The target was a MATH domain-containing protein from Globodera pallida, or possibly one domain of it: MLTNDQMMSVYLHHSHPNAALPELYPLQFPTKRRIAIKSRGDDPHKPKGTIILKIEKVSEFARKDETSGRRFSEAMYIRGLPWKIYADPLTPPNSAQKYLSFYLYFNAGNTDSNWSCTASATYKIVSQMKGETDHTWEVTSHIFNSKGTGWGFPQFMSFKRLMDPNNGWYDAKNDTAILAVDVTAEEPLGVE

The starting design was an 89-residue minibinder: MEIELTEDQLDEVEEEVSNLFYQLNQEQMTEEDVMDPEIVKKVVAIINKLVKRFVKKHPGDSDWSEEKRAQLKELYLKMIVKVIMQHLQ

Folding the sequences together gives this model.
Amino acid sequence: MLTNDQMMSVYLHHSHPNAALPELYPLQFPTKRRIAIKSRGDDPHKPKGTIILKIEKVSEFARKDETSGRRFSEAMYIRGLPWKIYADPLTPPNSAQKYLSFYLYFNAGNTDSNWSCTASATYKIVSQMKGETDHTWEVTSHIFNSKGTGWGFPQFMSFKRLMDPNNGWYDAKNDTAILAVDVTAEEPLGVE
Amino acid sequence: MEIELTEDQLDEVEEEVSNLFYQLNQEQMTEEDVMDPEIVKKVVAIINKLVKRFVKKHPGDSDWSEEKRAQLKELYLKMIVKVIMQHLQ
Repeated sequence: MLTNDQMMSVYLHHSHPNAALPELYPLQFPTKRRIAIKSRGDDPHKPKGTIILKIEKVSEFARKDETSGRRFSEAMYIRGLPWKIYADPLTPPNSAQKYLSFYLYFNAGNTDSNWSCTASATYKIVSQMKGETDHTWEVTSHIFNSKGTGWGFPQFMSFKRLMDPNNGWYDAKNDTAILAVDVTAEEPLGVE
Repeated sequence: MEIELTEDQLDEVEEEVSNLFYQLNQEQMTEEDVMDPEIVKKVVAIINKLVKRFVKKHPGDSDWSEEKRAQLKELYLKMIVKVIMQHLQ
């Protein structure tokens, strides 16, 4: 069947330069951006929003067990659904390093088993240094449903990289980092 | 032949390959999906961006020659192919 060599041959062939690529430049947040996320005037059916989680005491967070250290954002309603983000300190089985895991999910407790919601999201560690960009990864058109209410990145960034003062994502004076997810969701199916 | 990276740099590449995999694996991927020219093009485009970002963050002792950048790109490609193939098992 498919082998590594066969797959590599195809990927190397397509890696040749000269192809015109559609390019999307990531949106960068300035370092002085402040979180004003407690607005209660927001439309709960809005198609998009930015969910923010400030991680306090990052050094303590990095030392905790995966589930005992988990941090959650407040919920934000997008397309009538209560979206949250959360982060864990993760030590993968084959790694000597600890990682920040970073997920987007519903607070799913009582929804119809037939529901689904397709969403695209940009996951970020927000830059706190002038001239430095946010650290971002994207998910395009992911289907959230009762079988999979969350999605994200188990190894979004090592704590070693996160906490390096030269990288600009960690406020060493206050021991903080800022996570954000820009979510754009389609109308849910199966919820009315 | 191989590009020489520090342990920290190699860890960074491994981290980025893991994130690329999770960015791609939004649904169960099949052998047909991973050989789809549109998916292949997207993976290659992202790897080109990762190489550019890596070179910018690690100016190093010398300019990143065209040869060194190609070697780094090949490393990313080898690693993402390995991760995808392990998933397909």

The binder's first helix lay across target strands bearing Trp137, Trp151, Phe153 and Phe156, with its acidic side chains beside target Lys160 and Arg161. Its other three helices gathered around the target's N-terminal stretch, including Leu2, Met7, Met8 and Tyr11. All the structures and binding outcomes here came from computation, and none was measured.

The first mutant changed binder glutamine 26 to asparagine and was predicted to leave binding about the same. Gln26 had rested on target Val139 and hydrogen-bonded with Thr140 and His142. The shorter Asn26 only grazed His142 and Trp151, so those loop contacts seemed dispensable.

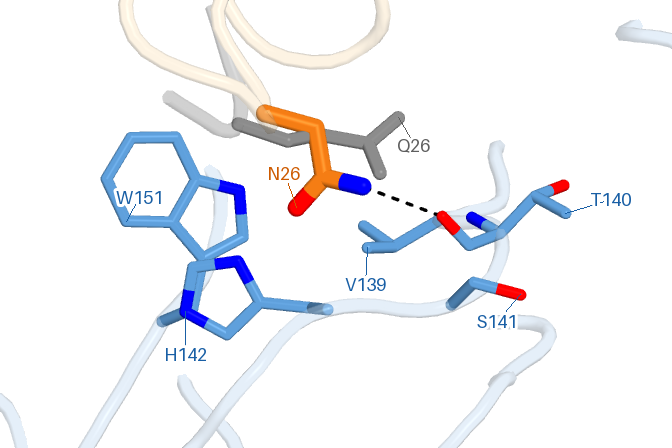
Glutamine 26 to asparagine near target Val139, Thr140, His142 and Trp151, with the old side chain gray, the new one orange and target residues blue. In every panel, a dashed line is a polar contact in that particular model; only those that persist from model to model count as bonds in the text.

Changing lysine 57 to alanine was predicted to impair binding. Lys57 had lain against target Trp169, though close to the like charge of Arg161. Alanine made no lasting contact and the binder shifted, suggesting that the lysine had helped position it despite the repulsion.

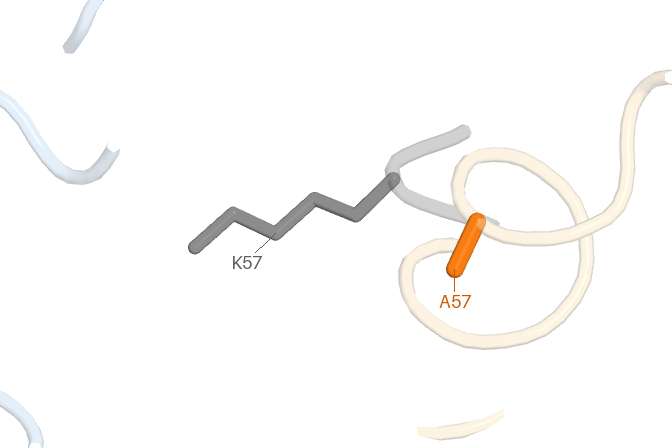
Lysine 57 to alanine, with the old binder overlaid on the new pose and no target residue near enough to draw.

Glutamine 26 to histidine, together with valine 40 to leucine, scored level with the starting design. His26 merely brushed target Trp151, again giving up the glutamine's hydrogen bonds. Leu40 covered target Val10, Tyr11 and His14 as valine had.

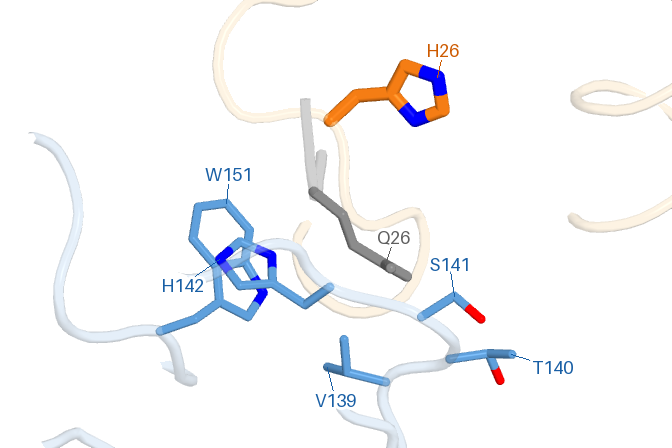
Glutamine 26 to histidine, with target Val139, Thr140, His142 and Trp151.

Asparagine 19 to histidine with lysine 57 to methionine came out far behind in the prediction. His19 kept the asparagine's packing and its hydrogen bonds to the backbone of target Gln155 and Phe156. Met57 lost touch with the target, and binder Gln23 let go of target Glu138. Removing the lysine may have hurt again, but the two mutations could not be judged separately.

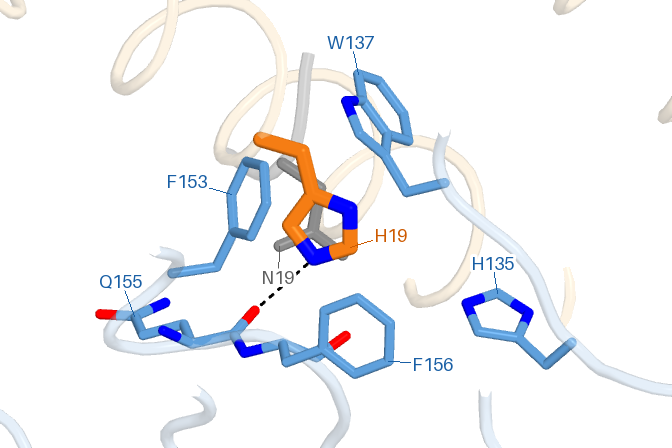
Asparagine 19 to histidine, with target Trp137, Phe153, Gln155 and Phe156.

Asparagine 25 to proline scored below the starting design. Only a glancing contact with target Trp151 disappeared at that position, but neighboring binder Gln26 moved from Val139 to Trp151. Proline lacks a backbone amide hydrogen and may have distorted the end of the first helix.

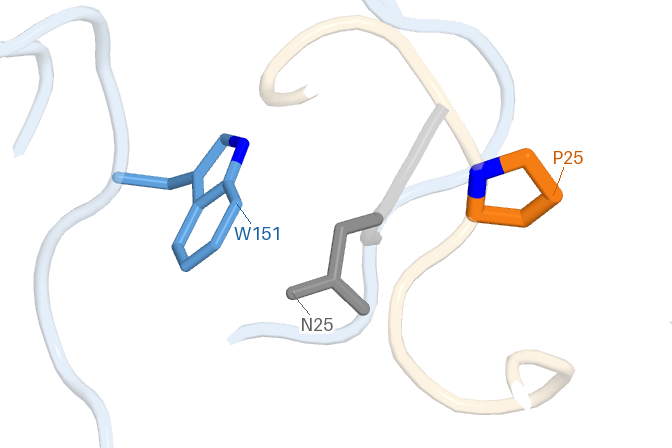
Asparagine 25 to proline beside target Trp151.

Glutamate 16 to aspartate was predicted to improve binding, and this mutant became the best design so far. Both acids lay against target Trp137, and binder Lys57 actually lost its contact with Trp169. The shorter side chain may have fitted more comfortably, but the contacts did not explain the gain.

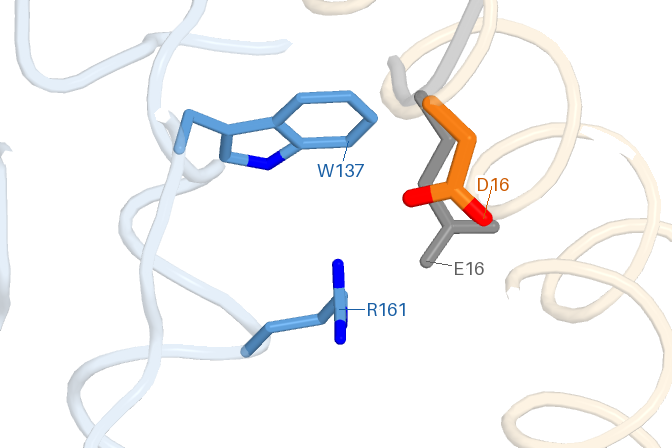
Glutamate 16 to aspartate, with target Trp137 and Arg161.

With Asp16 carried forward, glutamate 31 to leucine plus methionine 85 to threonine made little difference to predicted binding. Leu31 left target Leu2. Met85 had spanned target Leu2, Thr3, Asn4 and Met7, whereas the small Thr85 scarcely reached Leu2. This packing apparently contributed little.

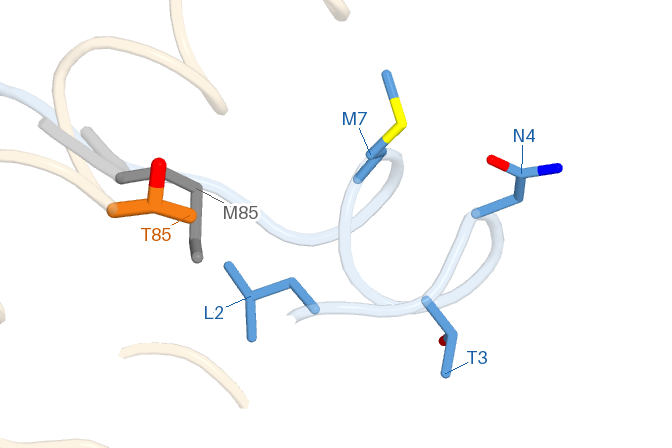
Methionine 85 to threonine, with target Leu2, Thr3, Asn4 and Met7.

Methionine 35 to asparagine also scored about even with the best design so far. The polar replacement gave up hydrophobic contacts with target Leu2, Met7 and Val10. The binder shifted and its Glu31 and Val34 lost contacts too, further suggesting a forgiving region.

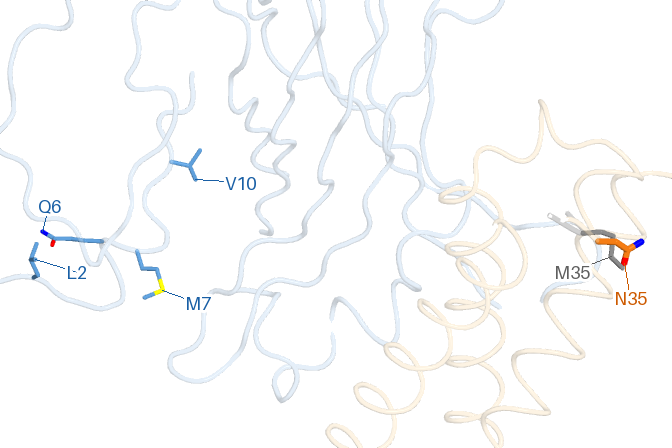
Methionine 35 to asparagine, with target Leu2, Met7 and Val10.

Leucine 20 to glutamine, combined with leucine 88 to serine, was predicted to diminish binding sharply. Gln20 still met target Trp137, but put a polar amide where a hydrocarbon had covered the ring. Ser88 lost a faint contact with target Leu2. The binder moved, and its Asn19 parted from target Phe156. Poorer burial of Trp137 was a plausible cause, although either substitution might have unsettled the binder's fold.

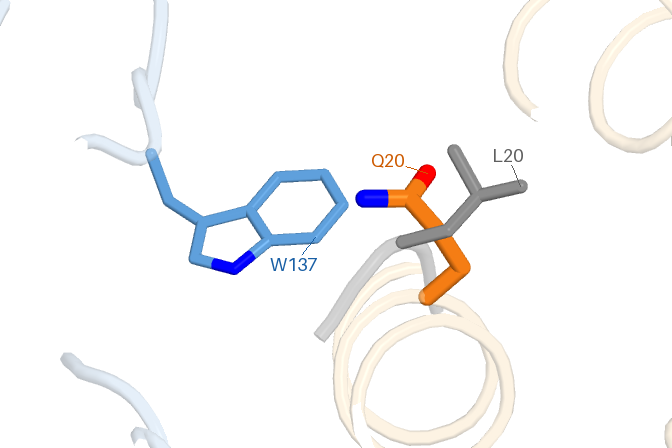
Leucine 20 to glutamine against target Trp137.

Glutamine 23 to isoleucine with lysine 57 to arginine came out ahead in the prediction, and both mutations were carried forward. Ile23 gave up the glutamine's hydrogen bond to the backbone of target Glu138, but offered a wholly nonpolar side chain to Trp137 and Phe153. Arg57 remained near target Arg161, yet formed a salt bridge with Glu132, hydrogen-bonded to Asn167 and lay against Trp169, as suits a broad, charged guanidinium group. Binder Arg53 also gained a hydrogen bond to the backbone of target Thr136. Either mutation, or both, could have produced the gain.

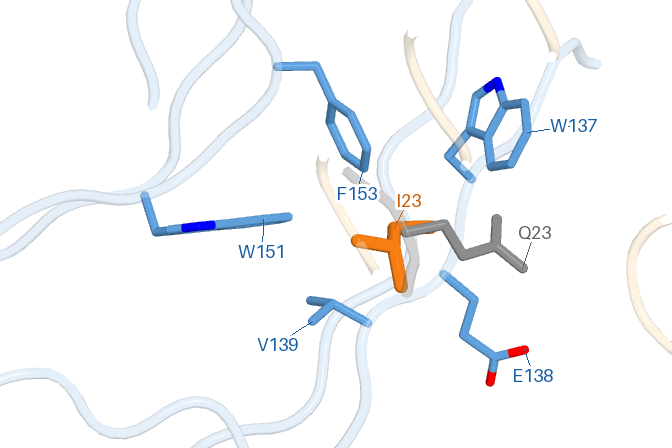
Glutamine 23 to isoleucine, with target Trp137, Glu138 and Phe153.

Arginine 53 to serine then scored far below the best design so far. The short serine lost the bond to target Thr136. Binder Arg57 also lost its salt bridge to Glu132 and a hydrogen bond to Asn167, while binder Glu12 lost its salt bridge to Arg161. Arg53 therefore seemed to support a wider polar network.

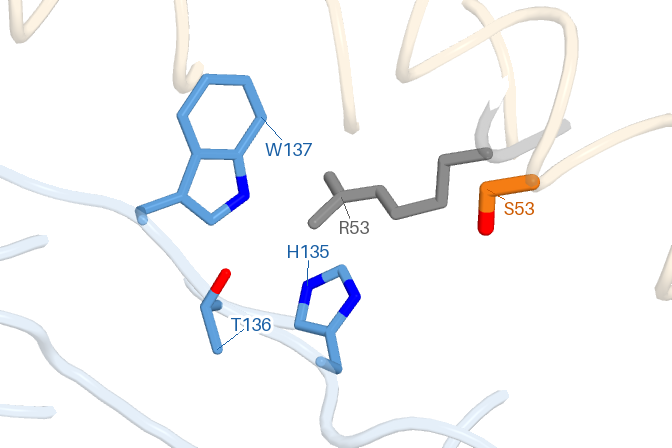
Arginine 53 to serine, with target His135, Thr136 and Trp137.

Glutamate 15 to methionine, paired with glutamate 31 to glutamine, was predicted to impair binding. Met15 still lay against target Tyr99, Met157 and Ser158, but could not replace the carboxylate's hydrogen bonds to Ser158 or its salt bridge with Arg161. Gln31 lost a hydrogen bond to the backbone of target Leu2. Position 31 had tolerated leucine, which made Glu15 the likelier source of the loss.

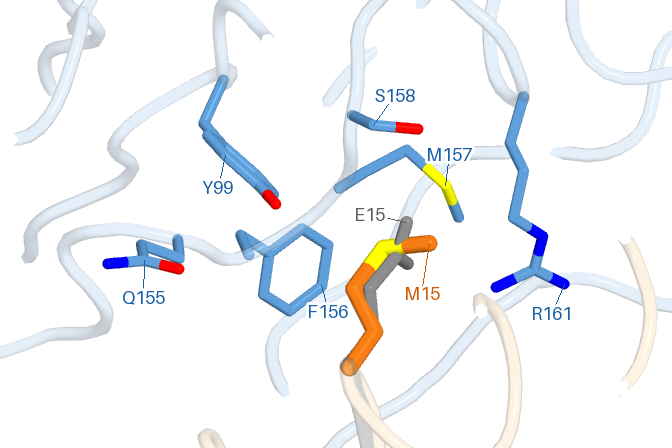
Glutamate 15 to methionine, with target Tyr99, Met157, Ser158 and Arg161.

Lysine 52 to phenylalanine with leucine 77 to aspartate left predicted binding essentially unchanged. Neither residue at 52 held on to the target. Asp77 gave up packing against target Met8 and Leu12 but hydrogen-bonded to Tyr11, perhaps an even trade.

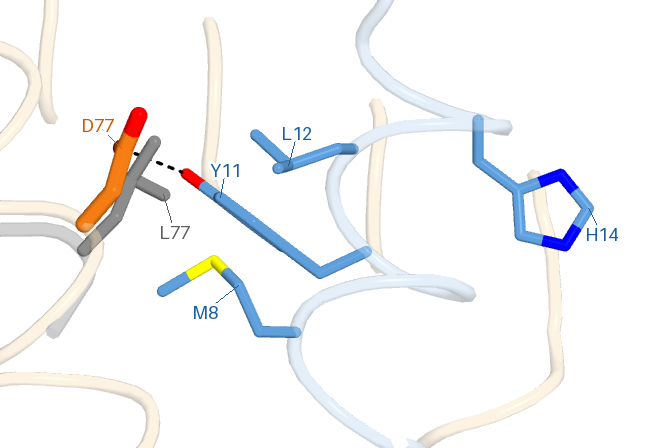
Leucine 77 to aspartate, with target Met8, Tyr11 and Leu12.

For glutamate 31 to tryptophan with lysine 78 to methionine, the prediction hardly moved. The large ring exchanged the hydrogen bond to target Leu2 for packing against Met1 as well as Leu2, while Met78 largely withdrew from target Met8.

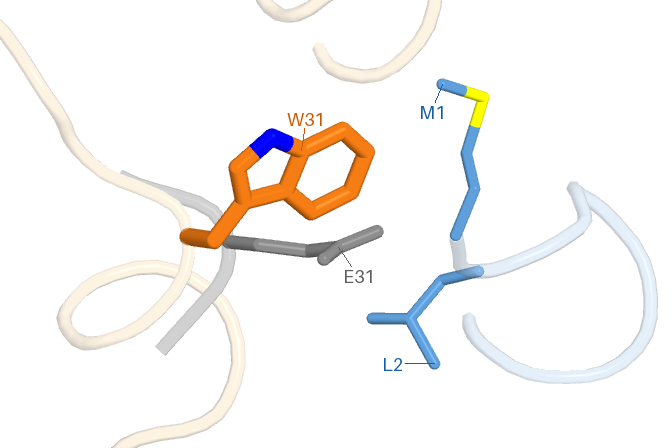
Glutamate 31 to tryptophan beside target Met1 and Leu2.

Glutamate 31 to methionine, alone, scored on a par with the best design so far. Met31 stayed against target Leu2 without the hydrogen bond, indicating that this bond mattered little.

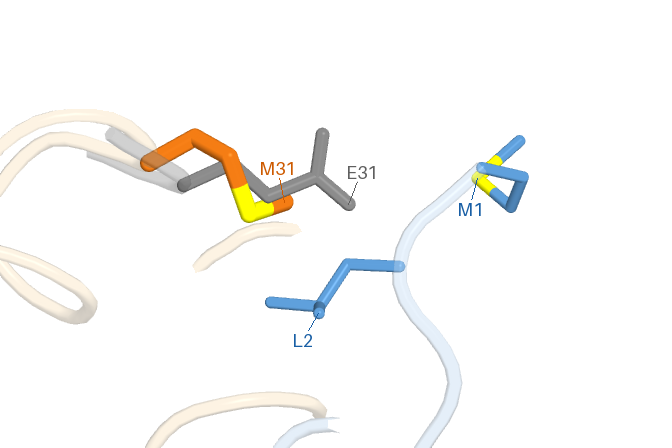
Glutamate 31 to methionine beside target Met1 and Leu2.

The best design overall thus carried glutamate 16 to aspartate, glutamine 23 to isoleucine and lysine 57 to arginine. It scored far above the start, with a confidently predicted interface: MEIELTEDQLDEVEEDVSNLFYILNQEQMTEEDVMDPEIVKKVVAIINKLVKRFVKRHPGDSDWSEEKRAQLKELYLKMIVKVIMQHLQ

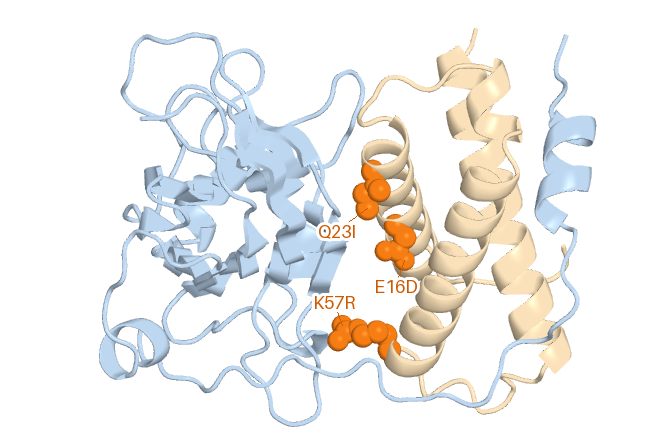
The final complex, with the target pale blue, the binder pale orange and the changed side chains as orange spheres.

Taken together, the predictions favored a first helix that covered the target's aromatic patch, with nonpolar Leu20 and Ile23 against Trp137 and the short acid Asp16 alongside. They favored Glu15 facing target Ser158 and Arg161, Arg53 reaching the backbone of Thr136, and a long, positive side chain at 57, where arginine engaged Glu132 and Asn167. The support for positions 15, 20 and 23, and for arginine over lysine at 57, came only from paired mutations.

Binder position 26 and the positions tested against the target's N-terminal stretch were mostly tolerant. The changes to avoid were trimming 53 or 57, placing proline at 25 and, less certainly, putting histidine at 19, making 20 polar or removing the charge at 15.